Design review of a minibinder against a YerC/YecD TrpR-like protein

The target was a TrpR-like protein of the YerC/YecD family from the Parcubacteria group, possibly a single domain of it. The modelled site lay mostly on helices and loops toward its C-terminal end, and the binder was a 64-residue helical miniprotein. Nothing was tested at the bench, so all structures and effects on binding were computed.

Target sequence: MAKFHPHNKLSNADKEEYFIQLCFVLSKTRNIIEAANILKDLLTAQEVEMVGKRLQIADMLMEGFSYNVIKKTLKTSDSTIARVHEWLKLAGNGFRLAKEKLEDYNRKEKQTMISKGSSWSSMKRKYPMYFWPQIILEEIVANSSKKQRMRIKQVLSRMKQKTEFSERVKLLLK

Starting binder: NEFDFDEKEIEFLLEALNIADGYVRHDFTDKERKEALKELKEIKKKTKNKFVYSIIKFFIDNID

The two are predicted to dock like this:
């Protein structure tokens, strides 16, 4: 008698094995081109967008951006952001590891800001406005002489408000 | 050296950066946003440094 209704559900053992095989394949990619080729064949365009947004939501949350900024930047909802935020609180080790990798990418991008002689007009088109307060601060501090750093410290000590920003400026000047 | 500012221009720049940083990290009400724009516009009137001016203008254009 032929089977009428095969189960469409993998066993837990098969789910684990196929996940391990997927992880192994991804761990063996040698560069961004190989990773892109594999992901494009494994995922639909919609799935690529969804996974990419989830990564960016986690990154922006760890950077301390507001929900409104995240929603506008990534064209997503409060509920989607909240689910990623809750996951970061409960687990999120994969997102933290991915953040470390993204910091290497961002560091390399930052190197070109002034040393390549790019105009302000071209540089401000490179990133959304939301990233620019921190980018500008880091560039000013990185390119300041000892005399200029001392002036920044003196001005900062006179500012009446202790803000999250003022504390980050103090940290960069150490 | 375009990053060699006198103390007054540093104060203008740090004030503008503080306002813009708050905007991108916190959800401003319409009242708070309008007050931030007012403060940025006042700093823009005072600065004599072209780089500081262009940064403040960029923030105003994106917050408004």
């Amino acid at each position: 008698m032929a089977k009428f209704h095969p189960h469409n559900k993998l066993s837990n053992a098969d789910k684990e094995e196929y996940f391990i095989q997927l992880c192994f394949v991804l761990s063996k990619t040698r560069n961004i081109i190989e990773a892109a080729n594999i992901l494009k064949d494994l995922l639909t365009a919609q799935e690529v967008e969804m996974v990419g947004k989830r990564l960016q939501i986690a990154d922006m949350l760890m950077e301390g951006f507001s929900y409104n900024v995240i929603k506008k930047t990534l064209k997503t909802s409060d509920s989607t952001i909240a689910r990623v935020h809750e996951w970061l609180k409960l687990a999120g080790n994969g997102f933290r590891l991915a953040k470390e990798k993204l910091e290497d990418y961002n560091r390399k991008e930052k190197q070109t800001m002034i040393s390549k002689g790019s105009s302000w007009s071209s540089m401000k088109r490179k990133y959304p406005m939301y990233f620019w307060p921190q980018i500008i601060l880091e560039e000013i501090v990185a390119n300041s002489s000892k005399k200029q750093r001392m002036r920044i410290k003196q001005v900062l000590s006179r500012m009446k408000q202790k803000t999250e920003f003022s504390e980050r400026v103090k940290l960069l000047l150490k | 050296n375009e990053f060699d500012f006198d103390e007054k221009e540093i104060e203008f720049l740090l004030e503008a950066l503080n306002i813009a940083d708050g905007y991108v990290r916190h959800d401003f009400t319409d009242k708070e946003r309008k007050e931030a724009l007012k403060e940025l516009k006042e700093i823009k009137k005072k600065t004599k440094n072209k780089f500081v001016y262009s940064i403040i203008k960029f923030f105003i254009d994106n917050i408004d």

Each candidate carried one change to the binder and was compared with the parent sequence, meaning the best design up to that point.

The first candidate changed Phe3 to Tyr in the N-terminal loop. Phe3 lay against the target's Ile140 and Asn143, with a backbone hydrogen bond to Gln148. With this change, binding was predicted to be better. Tyrosine kept those contacts and also reached target Glu139, although binder His26 lost a hydrogen bond to target Glu164. A ring with a polar tip probably suited this partly polar surface. Tyr3 was carried forward.

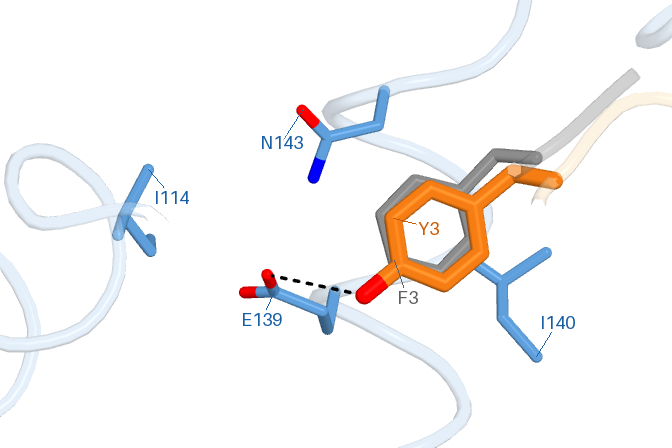
Phe3 to Tyr, with the old side chain in gray, the new one in orange and target Ile114, Glu139, Ile140 and Asn143 in blue. The close-ups each come from a single predicted structure, whose polar contacts are dashed; the discussion ignores those that don't recur across predictions.

Leu13 to Met altered a helix 1 residue that touched the target's Ile140. Predicted affinity was unaltered. Methionine met the same isoleucine, suggesting that either greasy side chain could serve, and the parent sequence stood.

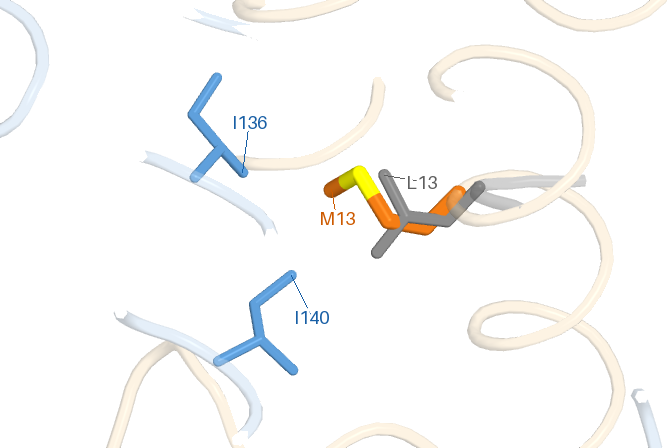
Leu13 to Met, beside target Ile136 and Ile140.

Leu14 to Asp replaced a helix 1 side chain nestled among the target's Val155, Met159 and Phe165. This candidate was flagged as probably far looser than the parent sequence and was dropped. The complex could not be modelled with confidence, so no new contacts could be read. Burying a carboxylate among nonpolar groups would likely cost it its water without offering a partner in return.

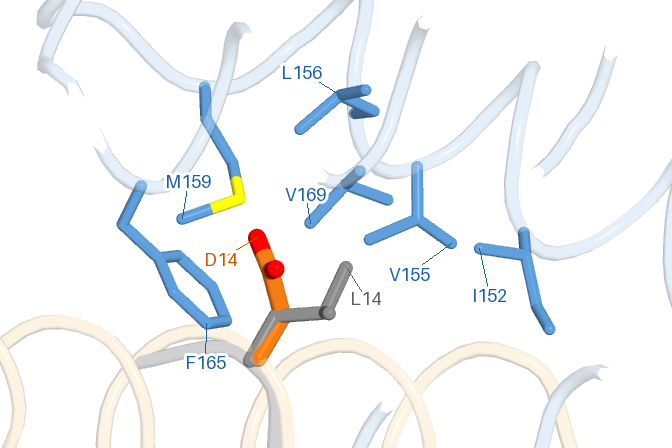
Leu14 to Asp, laid onto the earlier pose near target Val155, Leu156, Met159 and Phe165.

Phe59 to Tyr added a hydroxyl to a helix 3 ring that contacted the target's Met129, Pro133 and Ile136. The tyrosine form was predicted to perform on a par with the parent sequence. It kept Pro133 and Ile136 but exchanged Met129 for target Phe131, hydrogen bonding to that residue's backbone. The trade appeared even, and Phe59 stayed.

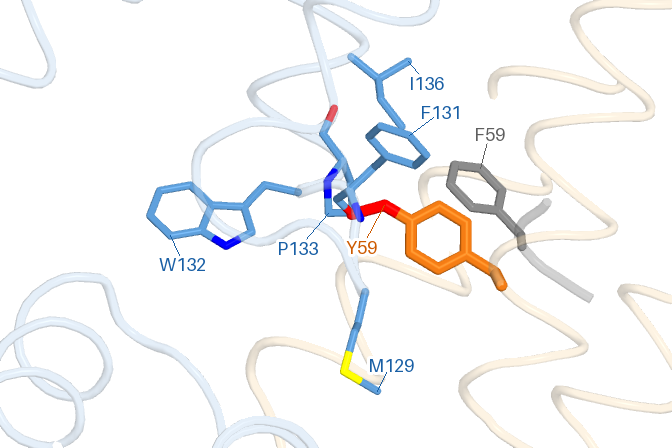
Phe59 to Tyr, among target Met129, Phe131, Trp132, Pro133 and Ile136.

Asp4 to Asn removed the charge from a loop residue that formed a salt bridge with the target's Arg151. The computed verdict for binding was no change. Asparagine hydrogen bonded to the same arginine, so a neutral polar partner seemed sufficient. Asp4 was retained.

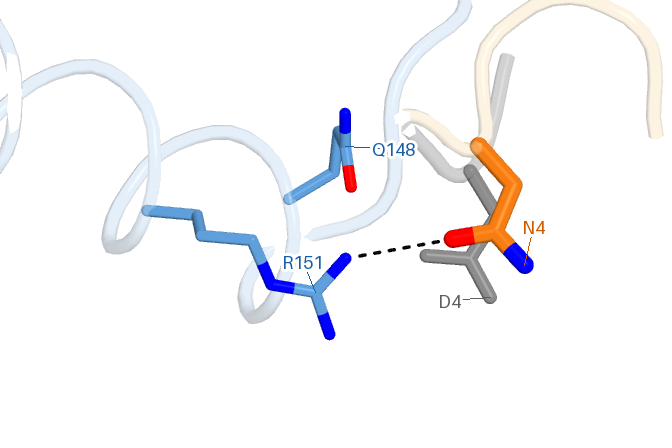
Asp4 to Asn, with target Gln148 and Arg151.

Glu7 to Pro came early in helix 1, where the glutamate touched the target's Arg151 and Val155 and paired with Arg158. Modelled engagement with the target remained steady. Proline only grazed Val155 and Arg158, which suggested that the salt bridge contributed little; proline is also often tolerated near the start of a helix. The change was not kept.

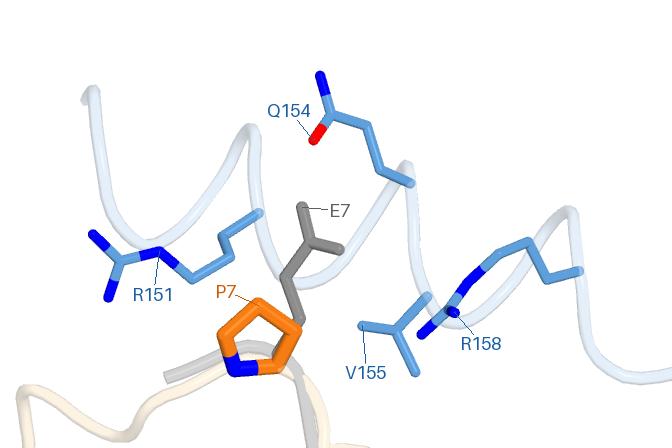
Glu7 to Pro, facing target Arg151, Gln154, Val155 and Arg158.

Ala20 to Gly trimmed a helix 1 residue that just brushed the target's Met129 and Pro133. Binding was expected to be comparable. Glycine stayed in faint contact with Pro133, so the methyl group apparently supplied little, and the parent sequence continued.

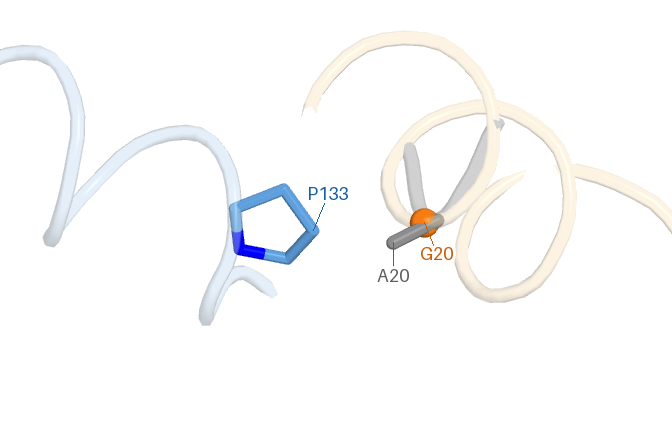
Ala20 to Gly near target Pro133, with the old binder laid onto the new pose.

Leu14 to Val shortened the side chain that reached the target's Val155, Met159 and Phe165. Predicted affinity was compromised, and leucine stayed. Valine touched only Val155. It was probably too short to span the patch, indicating that nonpolar character alone was not enough.

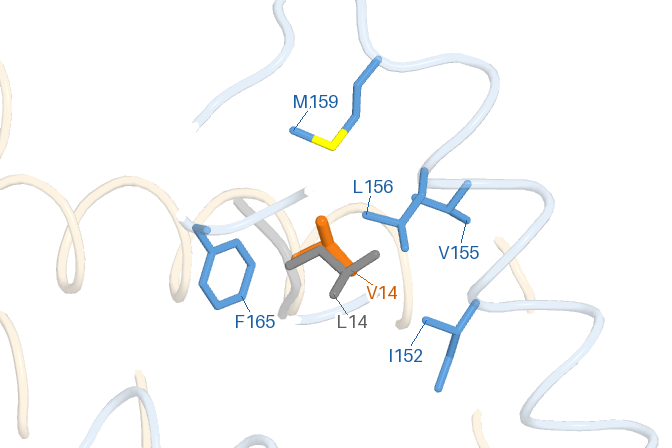
Leu14 to Val, with target Val155, Leu156, Met159 and Phe165.

Arg25 to Glu reversed a charge at the end of helix 1. The arginine hydrogen bonded to the backbone of the target's Glu63 and touched Gly64 and Arg168, despite sharing the latter's charge. The candidate was flagged as probably looser and was set aside. The pose shifted, and glutamate paired with target Lys116 and hydrogen bonded to Tyr130 instead of engaging Arg168. Binder Val24 lost its hold on target Phe65 and Ser66. Anchoring to that part of the target may have mattered more than relieving the repulsion.

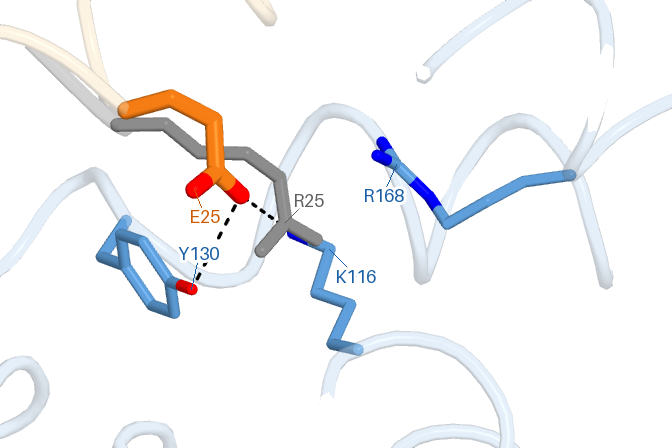
Arg25 to Glu with target Lys116, Tyr130 and Arg168, the old binder laid onto the new pose.

Phe5 to Arg replaced a loop residue that leaned on the target's Ile140 and made a backbone hydrogen bond to Arg151. The arginine form was predicted to perform about as well as the parent sequence. It found no stable partner, and binder Tyr3 and Asp4 also lost contacts. Those losses did not explain the even result, beyond hinting that the loop was adaptable. The change was not adopted.

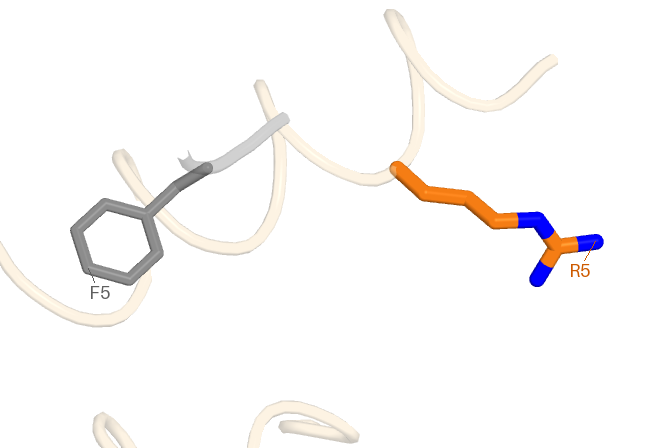
Phe5 to Arg, with the old binder laid onto the new pose and no target residue near enough to draw.

Ala20 to Asp put a charge where alanine had lightly touched the target's Met129 and Pro133. The predicted verdict was impairment, so Ala20 remained. Aspartate pressed against Pro133, the pose moved, and binder Val24 lost target Phe65, Ser66 and Met129. Since glycine had been tolerated, the position seemed to accept small residues but not a larger, charged one beside the proline ring.

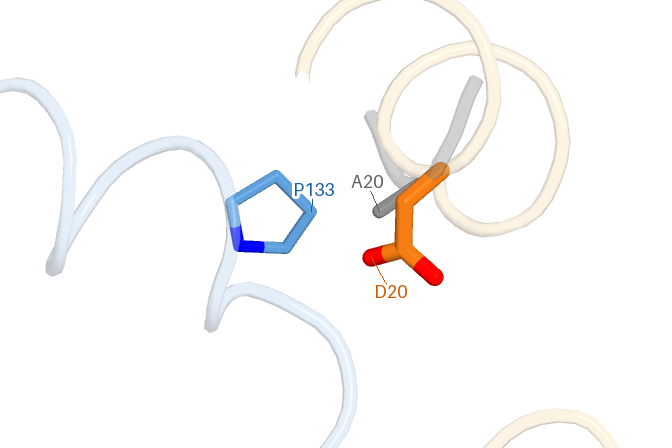
Ala20 to Asp near target Pro133, with the old binder laid onto the new pose.

Asn62 to Lys changed a residue near the end of helix 3 that rested on the target's Met129. Engagement was expected to hold steady. Lysine lay against target Trp132 instead, while binder Phe58 and Ile63 lost touch with Met129. Its flexible chain may have made up for those losses, and the parent sequence was unchanged.

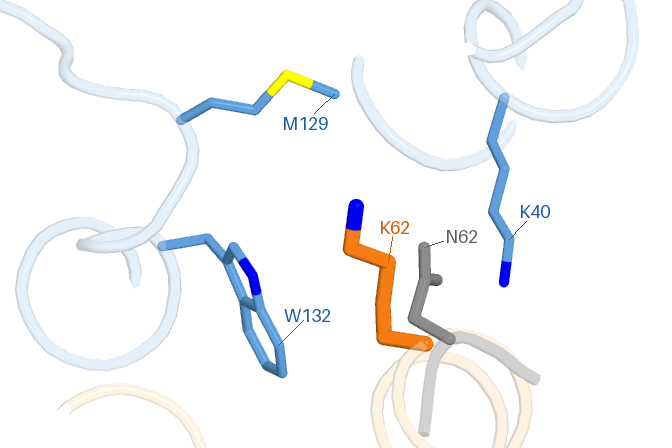
Asn62 to Lys with target Lys40, Met129 and Trp132, the old binder laid onto the new pose.

Leu14 to Tyr enlarged the residue seated against the target's Val155, Met159 and Phe165. Binding was predicted to be poorer, and the candidate was dropped. The ring kept Met159 and Phe165 and reached target Leu156 and Ser166, but left Val155. Taken with aspartate and valine, this suggested a patch that favored leucine's size and shape as well as its greasiness.

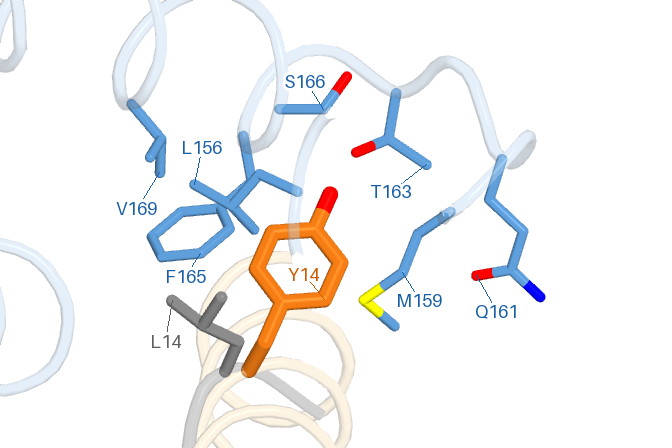
Leu14 to Tyr, among target Leu156, Met159, Phe165 and Ser166.

Asp21 to Leu replaced a helix 1 residue that touched the target's Phe165 and formed a salt bridge with Arg168. Computed affinity was compromised, so aspartate stayed. Leucine contacted target Pro133, Gln134 and Phe165, but the bridge was gone, as was the hydrogen bond from binder Asn18 to target Thr163. The added nonpolar contact probably could not replace those polar links.

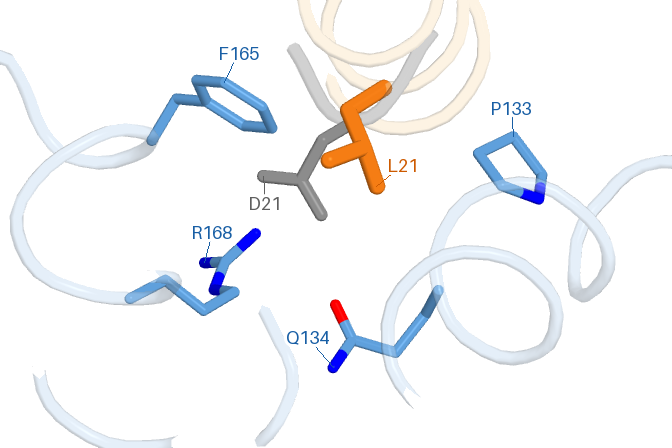
Asp21 to Leu, with target Pro133, Gln134, Phe165 and Arg168.

Leu17 to Asp altered the middle of helix 1, where leucine lay among the target's Pro133, Ile136 and Phe165. It was flagged as probably far looser than the parent sequence and went no further. Aspartate still met Pro133 and Phe165 but lost Ile136, and binder Asn18 and Arg25 lost contacts too. As at position 14, burying a charge against a nonpolar surface was the likely cost.

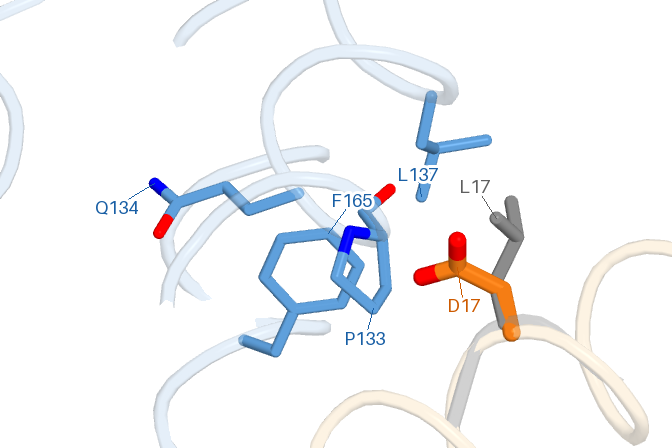
Leu17 to Asp with target Pro133, Gln134, Leu137 and Phe165, the old binder laid onto the new pose.

Phe58 to Leu reduced a helix 3 side chain that contacted the target's Trp120, Lys124, Met129 and Trp132. The leucine form was predicted to perform better than the parent sequence. In a shifted pose it kept Trp132 and met target Ala36 and Lys40, while binder Glu2 and Phe51 reached target Asn31 and Ile33, respectively. The smaller side chain may have let the binder settle differently, although contacts were lost as well as gained. Leu58 joined Tyr3 in the parent sequence.

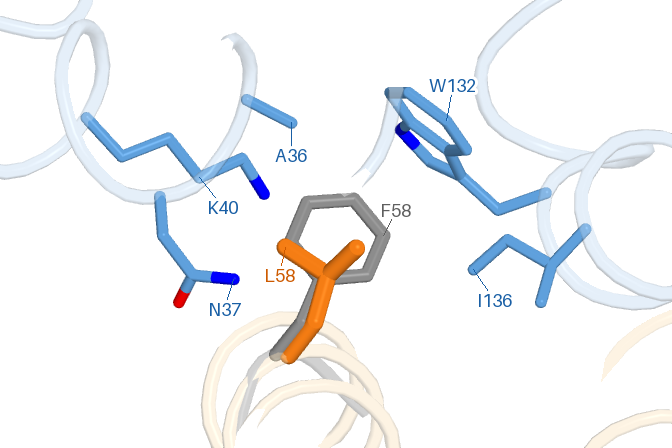
Phe58 to Leu with target Ala36, Lys40, Trp132 and Ile136, the old binder laid onto the new pose.

Asn18 to Met changed a helix 1 residue that, in this parent sequence, touched the target's Phe165. The modelled verdict was no change. Methionine touched the same ring, suggesting little reward for a greasier side chain here, and Asn18 stayed.

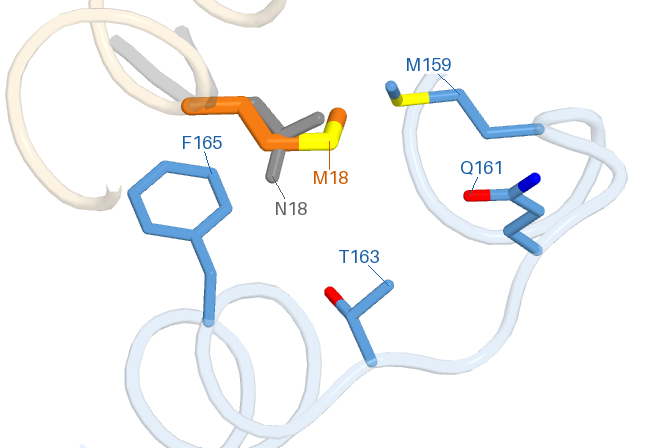
Asn18 to Met, near target Met159, Gln161, Thr163 and Phe165.

Phe5 to Met replaced a loop residue now linked to the target only by a backbone hydrogen bond to Gln148. Engagement was predicted to intensify. Met5 kept that bond and added a backbone bond to target Arg151, while binder Leu17 regained target Ile136 but lost Pro133 and Leu137. Methionine made no evident side-chain contact, so the cause was unclear; it may have helped the loop settle in a way that arginine had not. Met5 was carried forward.

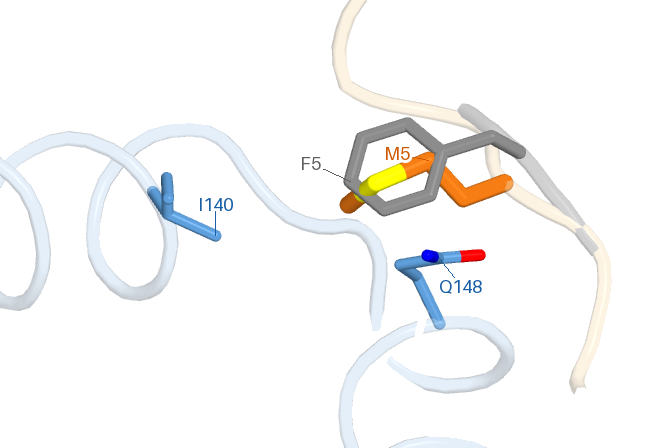
Phe5 to Met with target Ile140 and Gln148, the old binder laid onto the new pose.

Asn62 to Tyr placed a ring where asparagine now touched the target's Met129 and Trp132. Binding was expected to be far poorer, and the change was rejected. Tyrosine touched Met129 and hydrogen bonded to its backbone but lost Trp132. Binder Tyr23 and Val24 also lost Met129, and Phe51 lost target Trp120. A rigid ring may have disturbed packing that flexible lysine could accommodate, though lysine had been tried in an earlier parent sequence.

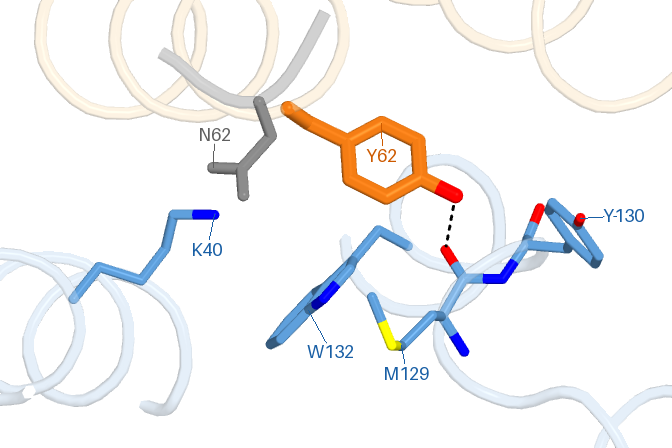
Asn62 to Tyr with target Lys40, Met129, Tyr130 and Trp132, the old binder laid onto the new pose.

The best design overall combined Phe3 to Tyr, Phe5 to Met and Phe58 to Leu. It was predicted to bind far better than the starting binder, with a confidently modelled interface. In that model Leu58 lay against target Trp120, Lys124 and Trp132, so its earlier contacts with Ala36 and Lys40 had not persisted.

Final binder: NEYDMDEKEIEFLLEALNIADGYVRHDFTDKERKEALKELKEIKKKTKNKFVYSIIKLFIDNID

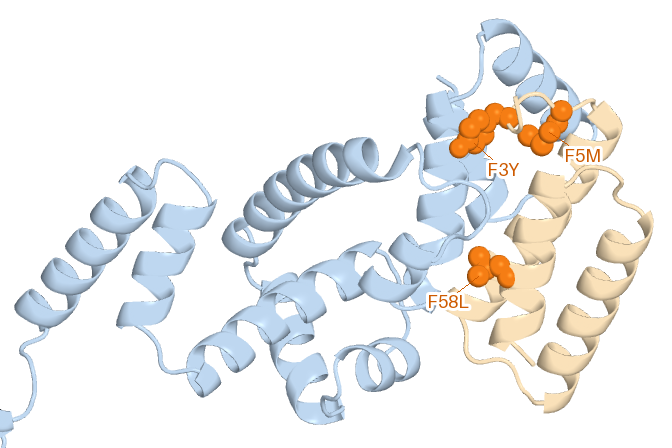
The final complex, with the target in pale blue, the binder in pale orange and the side chains that differ from the start as orange spheres.

The predictions favored a nonpolar core on helix 1, with binder Leu14 against target Leu156 and Met159, and Leu17 against target Ile136 and Phe165. Beside it they favored an acid at binder position 21 for target Arg168, arginine at 25 for the backbone of target Glu63, and a small residue at 20. Helix 3 covered the target's surface from Trp120 to Ile136, with leucine preferred at 58 and either phenylalanine or tyrosine accepted at 59. The N-terminal loop did best with tyrosine at 3 and methionine at 5, their backbones bonding to target Gln148 and, for Met5, Arg151. Binder positions 4, 7, 13 and 18 each tolerated the one alternative tried. The predictions argued against aspartate at 14, 17 or 20, a shorter or aromatic residue at 14, loss of the acid at 21, charge reversal at 25 and tyrosine at 62.